A binder for this site on a bacterial ABM domain-containing protein faced a mixed chemical problem. Glutamate and aspartate side chains lay among aromatic rings, small hydrophobic groups and exposed loop backbone, and covering such a surface means displacing water from polar and nonpolar groups alike. The structures and binding effects described here were all predicted by a model, and experiments might show something different.

The target sequence was: MILRRWSGRIRGADEAEYVDYIRRTGADEYAATEGNLGYQIVVRRGADGTSEVATLSWWRDVEAIKRFAGEAYELAHYYPEDDRYLIERPETVDHYEVVEDGRQA

The starting minibinder, 90 residues long, was: MKVEFSREEIEQLIRLLRIFLAEAEAPNVKRGLRSMLRFLEAGMDVSGPSYYQMLKAVQINFGKSHPEFARLFARLDAKFRRAEAEEALQ

Modelled complex:
Amino acid sequence: MILRRWSGRIRGADEAEYVDYIRRTGADEYAATEGNLGYQIVVRRGADGTSEVATLSWWRDVEAIKRFAGEAYELAHYYPEDDRYLIERPETVDHYEVVEDGRQA
Amino acid sequence: MKVEFSREEIEQLIRLLRIFLAEAEAPNVKRGLRSMLRFLEAGMDVSGPSYYQMLKAVQINFGKSHPEFARLFARLDAKFRRAEAEEALQ
């Protein structure tokens, strides 16, 4: 099982709109992809009036991730609309092998 | 960042992205291609870092099998790199 983690930074005033945008665009794509095991959208609000927004998604294996994101799956995928929101953005997406899963069902 | 595509480059990119959209299977790839096409067809600003990142992703996904795009990408990549270098001098 692989955790796929993307994170970016936005102005705090844009948080609700940007989270809604990610939810609307991401949920159908995750649901349509065999081997997606779920996702969370998480926020960390900064004292400086900005927010870190991250997507956490769980995948059976790399082949499942490639069905979702293609061969360039390690490169962060942005859309031109993101340029008006993102203050910080990574070039790559982090992938972790899940070696222990203690979450309650 | 101040990057301009020529009219010929825009027309070539639109044609190639439509081909790739017809070939693509991954939903995140398809959504990216549709968004890139929408900006080009509407004459919207494509000079931002997100558009450049998507061009890099298209090159990884399609460039090996589409040499025409690989050559177009090389020209566009050079424009972005030049603009980045100019910005760094400030």

The binder approached mainly with its second and third helices. Helix 2 ran from target E29 and F68 toward P80 and E81, while helix 3 stretched from target D83 and R89, past Y78, to E71 and A72. Each round was compared with the parent, the best design up to that point.

Round 1 made the substitution I60->G in helix 3, and the variant was predicted to bind more tightly. The isoleucine had rested against target A72, whereas glycine only grazed A72 and L75. Elsewhere, binder A26 gained contact with target F68, and binder Q53 with target E91, so removing the bulk may have let the binder settle differently. This variant became the parent.

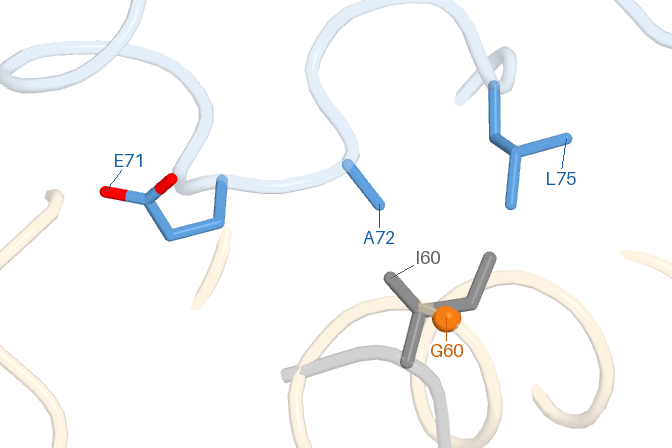
I60->G beside target E71, A72 and L75, with the old side chain in gray, the new residue in orange and the target's residues in blue. In every panel, a dashed line is a polar contact in that particular model; the description keeps to bonds found in a majority of the models.

In round 2, R31->M in helix 2 left predicted binding about the same. Methionine lay against target T25, E29 and Y79 as arginine had, but without the salt bridge to E29 or the hydrogen bonds to the other two. The retained packing, along with new contacts from binder F39 and M54, may have offset that loss. The parent kept its arginine.

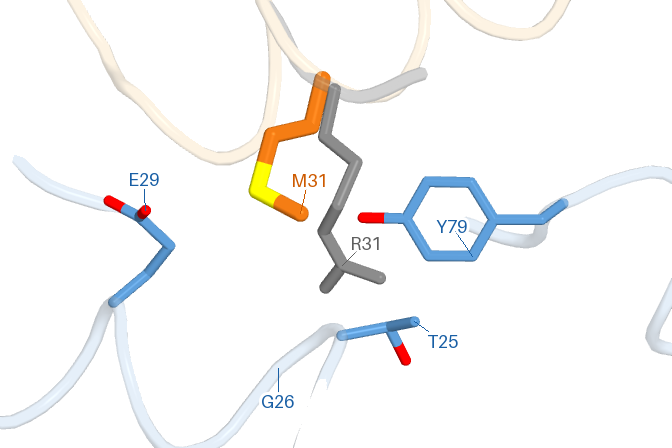
R31->M among target T25, G26, E29 and Y79.

Further along helix 2, round 3 tried R38->Y, which was predicted to be harmful. Arginine had formed a salt bridge with target E81, while tyrosine found no lasting partner, and the hydrogen bond from binder S35 to that glutamate also went. A neutral ring was apparently a poor replacement for a flexible cation beside this carboxylate.

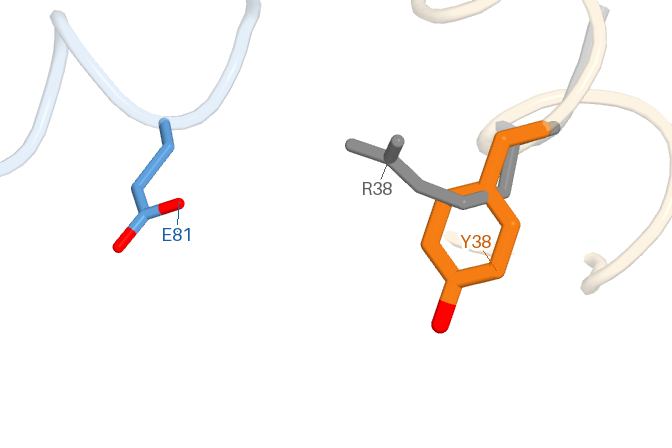
R38->Y next to target E81.

Round 4 introduced K56->E in helix 3, and the variant underperformed in silico. The lysine's salt bridge to target E91 disappeared, leaving a glutamate that merely brushed target L75. Binder Q53 also lost its hydrogen bonds to the backbone of target A76 and E91. Exchanging an attractive charge for a repulsive one probably unsettled this stretch of the helix.

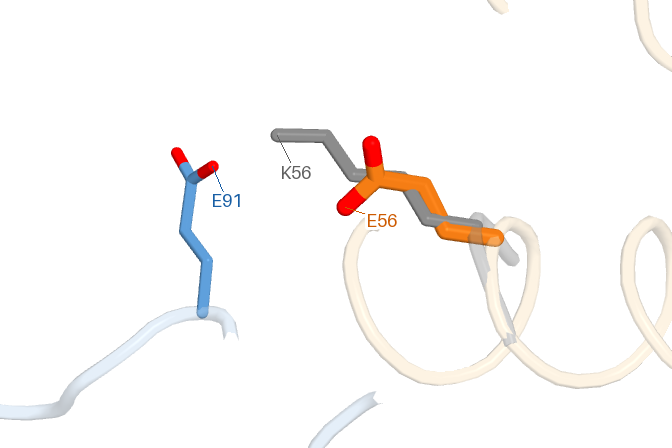
K56->E next to target E91.

With Q53->R in helix 3, round 5 brought no appreciable change in predicted binding. Both side chains lay against target Y78 and E91, but arginine hydrogen-bonded to the backbone of target R89, where glutamine had used that of A76 and E91. It looked like an even exchange of polar partners, and the glutamine stayed.

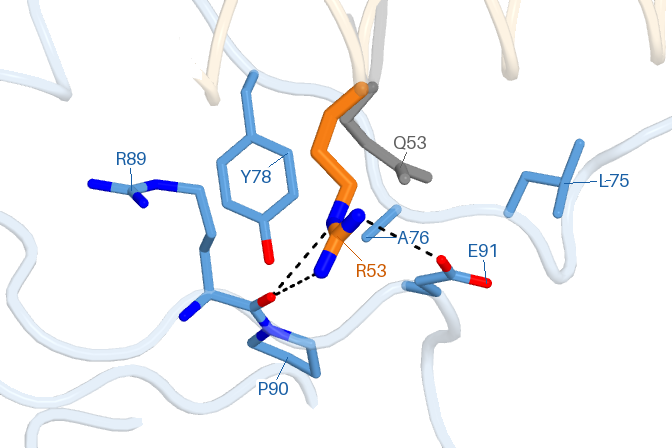
Q53->R with target A76, Y78, R89 and E91.

Round 6 tested F39->Y in helix 2, a substitution expected to help. The ring kept its place on target P80 and now also met target E81, to which it made a hydrogen bond. Binder S35 gave up its own bond to that glutamate, while binder M54 shifted from target H77 to Y79 and P80. Tyrosine plausibly suited the spot by offering a ring to the proline and a hydroxyl to the acid. It was carried forward.

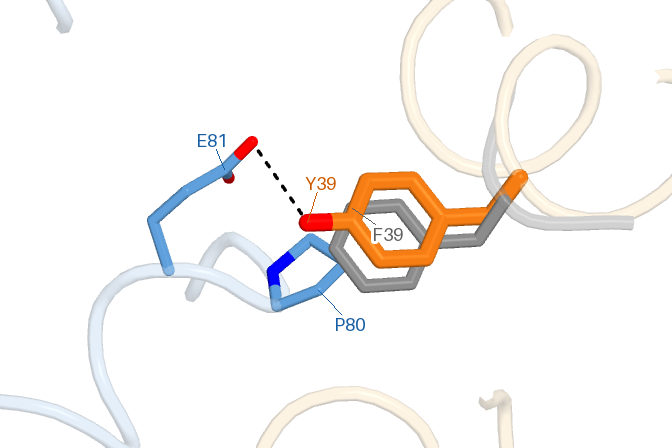
F39->Y beside target P80 and E81.

In round 7, P49->E in helix 3 gave a variant predicted to bind more weakly. Proline had sat against target D83 and R89; glutamate formed a salt bridge with R89 but left D83. The salt bridge between binder R38 and target E81 was lost too, as was some packing by binder Y39 and Y51. The new ion pair seemingly did not repay these losses, perhaps because it brought an acid close to target D83.

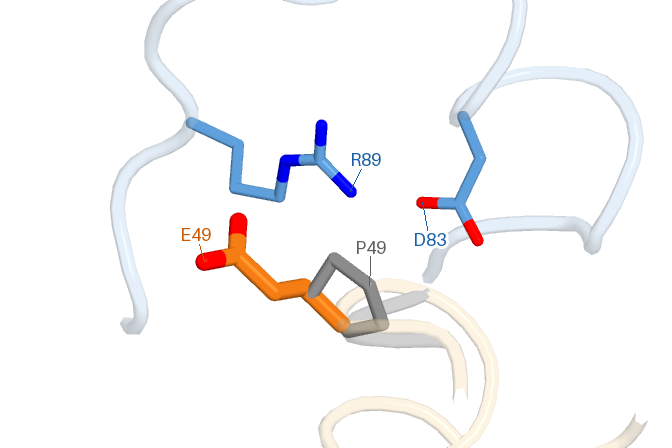
P49->E beside target D83 and R89.

Round 8 made K56->Q in helix 3, and this was expected to hurt. Like glutamate before it, glutamine lost the salt bridge to target E91 and scarcely reached target L75, and binder Q53 again let go of the backbone of target A76. Since glutamine is neutral, repulsion alone could not explain both results. The shared cost was more likely leaving target E91 with little in return.

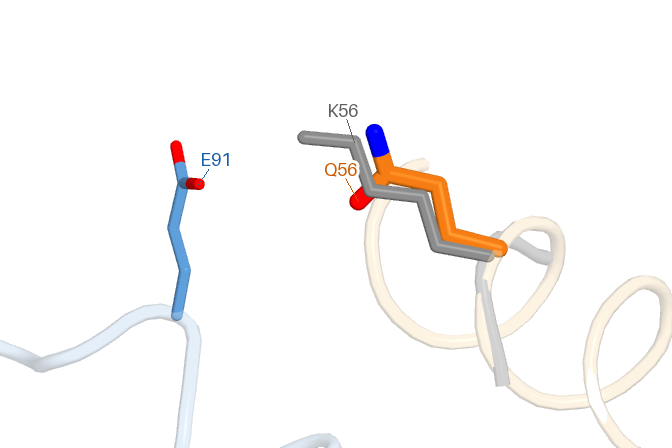
K56->Q next to target E91.

Round 9 combined V29->Y and Y39->F in helix 2 with Q53->N in helix 3, and the variant was predicted to bind far worse. Binder V29 had only skimmed target F68, A69 and G70. Tyrosine there reached target H77, while the main-chain hydrogen bond between binder N28 and target F68 broke and neighbouring packing was lost. Binder F39 could not hydrogen-bond to target E81, and the shorter N53 kept target Y78 but lost its backbone partners. The new ring may have displaced the start of helix 2, though the three effects could not be separated.

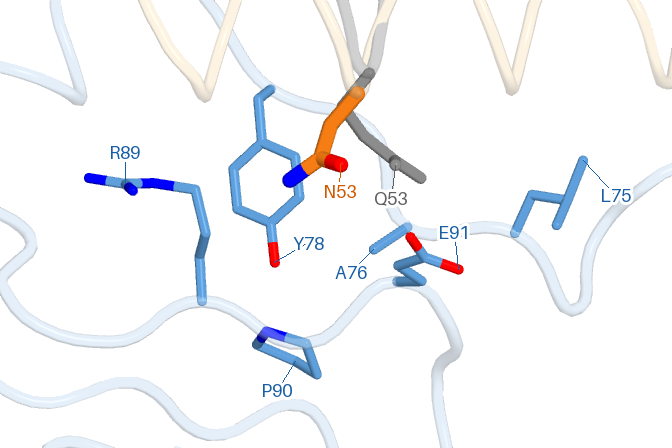
Q53->N with target A76, Y78, R89 and E91.

Round 10 brought together N28->L, at the start of helix 2, with Y39->F and Q53->R, a set predicted to be harmless but no improvement. Leucine preserved the main-chain bond to target F68 and added contact with target A69. Binder F39 again lacked the hydrogen bond to target E81, and binder R53 turned to the backbone of target R89. Gains and losses may have cancelled, and the parent was unchanged.

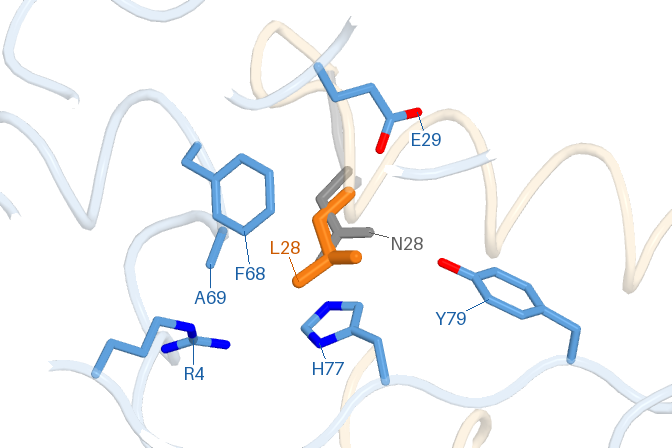
N28->L among target F68, A69, H77 and Y79.

In round 11, N28->Q alone outperformed the parent in silico. Glutamine held the asparagine's main-chain bond to target F68 and its packing against F68 and H77, and extended to target A69 as well. The extra methylene probably let it fill this part of the site more fully. Q28 passed into the new parent.

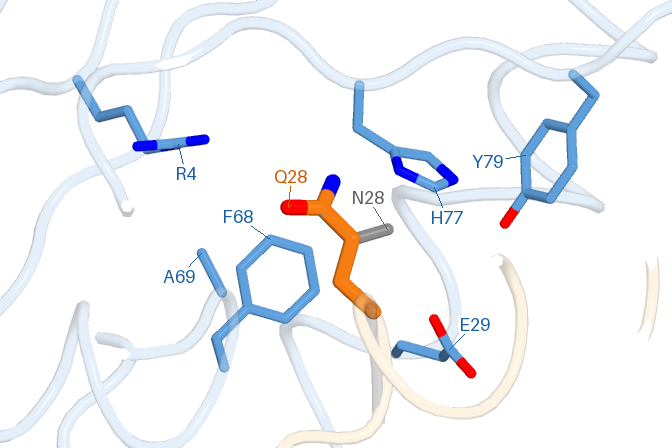
N28->Q among target F68, A69, H77 and Y79.

Round 12 made Q28->P in helix 2 with P49->D and S50->K in helix 3, and predicted binding was far weaker. The variant could not be placed reliably on the target, so its contacts were unknown. On chemical grounds, proline lacks the amide hydrogen that the bond to target F68 may have needed, aspartate would bring negative charge near target D83, and lysine could hardly copy serine's short-range hydrogen bonds to target D83 and R89. Any of these might have contributed.

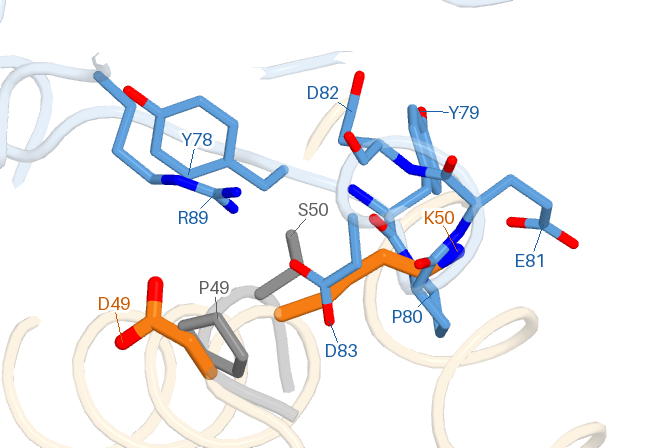
S50->K and P49->D, with the variant laid onto the parent's pose, near target Y79, D83 and R89.

Round 13 tried Q28->M, and the variant was predicted to bind about as well as the parent. Methionine reproduced the main-chain bond to target F68 and the packing against target F68, A69 and H77. This suggested that reach mattered more here than a side-chain amide. Glutamine was retained.

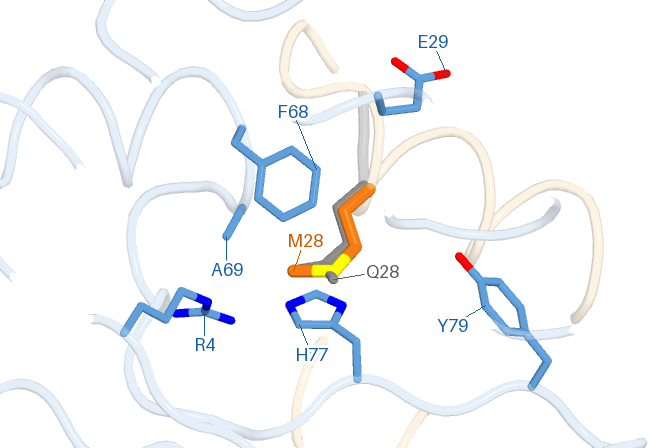
Q28->M among target F68, A69, H77 and Y79.

In round 14, S50->R in helix 3 was predicted to be very harmful. Serine had hydrogen-bonded to target D83 through both backbone and side chain, and to target R89 as well. Arginine replaced this network with a salt bridge to D83, while binder P49 came away from that aspartate and binder Y39 from target E81. The position appeared too confined for a long side chain, and target R89 may also have repelled the added charge.

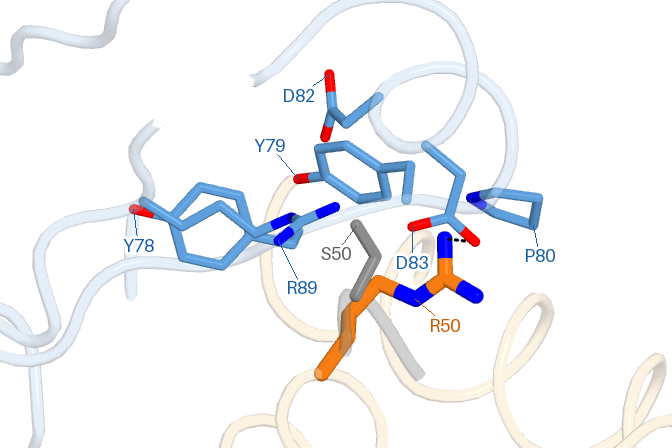
S50->R with target Y78, Y79, D83 and R89.

Round 15 combined A26->F, in the loop before helix 2, with Q53->N and A57->I in helix 3, and the variant underperformed badly in silico. Alanine had touched target A69, whereas phenylalanine lay against target K66, R67 and G70. Binder N53 bonded to the backbone of target A76 and Y78, leaving E91, and binder I57 made firmer contact with target L75. Meanwhile binder Y39, K56 and N61 lost their polar links to target E81, E91 and E71, respectively. Such scattered losses suggested a shifted fit, which could not be blamed on any one substitution.

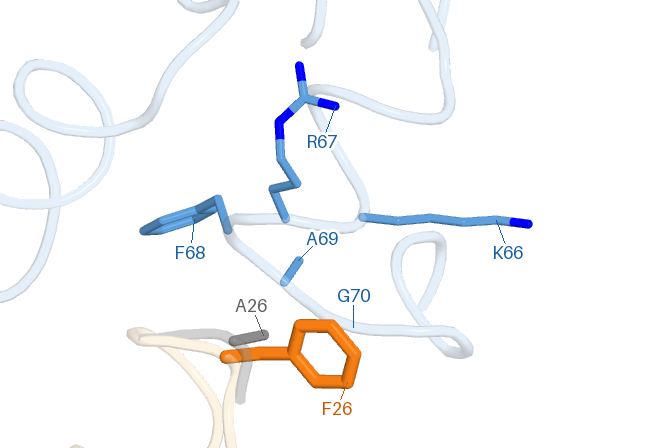
A26->F beside target K66, R67, F68, A69 and G70.

Round 16 made S6->T in a binder loop with K56->L and A57->V in helix 3, and the variant was predicted to bind better. Neither residue at binder position 6 engaged the target steadily. Leucine gave up the salt bridge to target E91 but, unlike glutamate or glutamine, still lay against it, and valine settled onto target L75, which alanine had hardly reached. Binder R31 gained hydrogen bonds to target Y21 and T25, although binder Y39 lost its hold on target E81. Added nonpolar packing may have outweighed the lost ion pair, but no substitution was tested alone, and all three were carried forward.

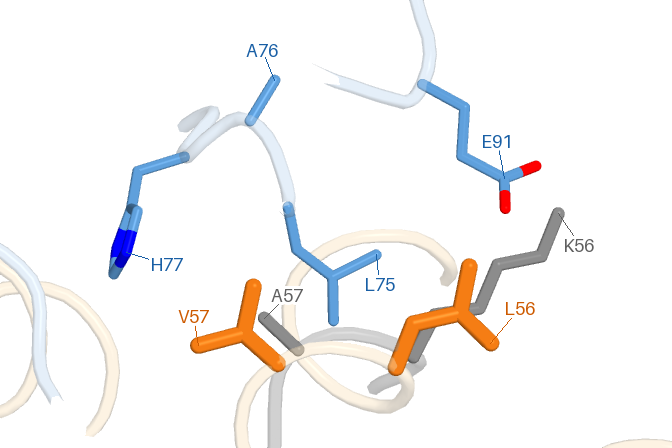
K56->L and A57->V with target L75, A76, H77 and E91.

Round 17 applied Q28->N to this parent, and the variant was predicted to bind worse. Asparagine kept the main-chain bond to target F68 and formed hydrogen bonds with target H77, but lost the contact with A69 and the backbone bond to Y79. Binder R31 also released target Y21 and T25. As in round 11, the longer side chain seemed the better fit, and Q28 stayed.

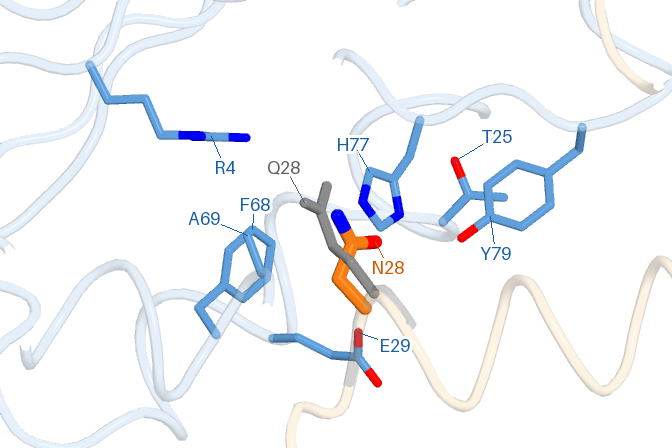
Q28->N among target F68, A69, H77 and Y79.

The best design overall came from round 16 and was predicted to bind far more tightly than the start. It carried S6->T, N28->Q, F39->Y, K56->L, A57->V and I60->G, and its interface was modelled with confidence.

Its sequence was: MKVEFTREEIEQLIRLLRIFLAEAEAPQVKRGLRSMLRYLEAGMDVSGPSYYQMLLVVQGNFGKSHPEFARLFARLDAKFRRAEAEEALQ

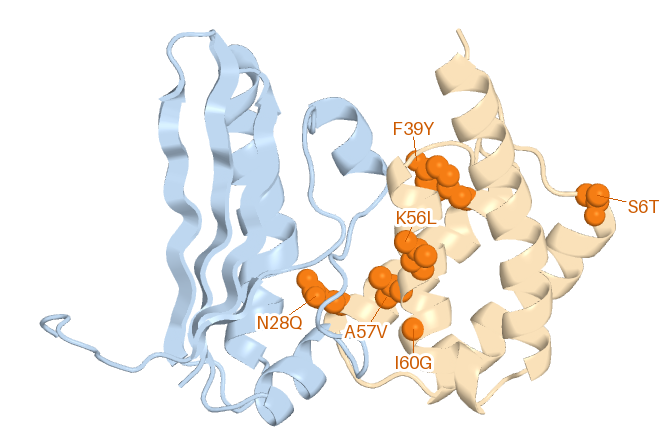
The whole final complex, with the target in pale blue, the binder in pale orange and the side chains that differ from the start as orange spheres.

Taken together, the predictions favored a binder that matched each patch of this target in size as well as charge. On helix 2, that meant a long, unbranched glutamine or methionine at position 28, reaching target A69 while the main chain bonded to target F68. It also meant arginine at 38 for target E81 and tyrosine at 39 over target P80. Binder position 31 accepted either arginine or methionine against target T25 and Y79.

On helix 3, the predictions favored proline at 49 and a small, hydrogen-bonding serine at 50 against target D83 and R89, with glutamine or arginine at 53 to cover target Y78 and reach the backbone nearby. Binder position 56 did best when it engaged target E91, either as lysine or as leucine accompanied by valine at 57 on target L75. Glycine was preferred to isoleucine at binder position 60, beside the bonds from N61 to the backbone of target E71 and A72. The changes to avoid were those that abandoned target E81 or E91 without compensation, or that gained a salt bridge at binder position 49 or 50 at the expense of a close fit. Aromatic rings at binder positions 26 and 29, proline at 28 and asparagine at 53 also deserved caution, although each was disfavored only in combination with other substitutions.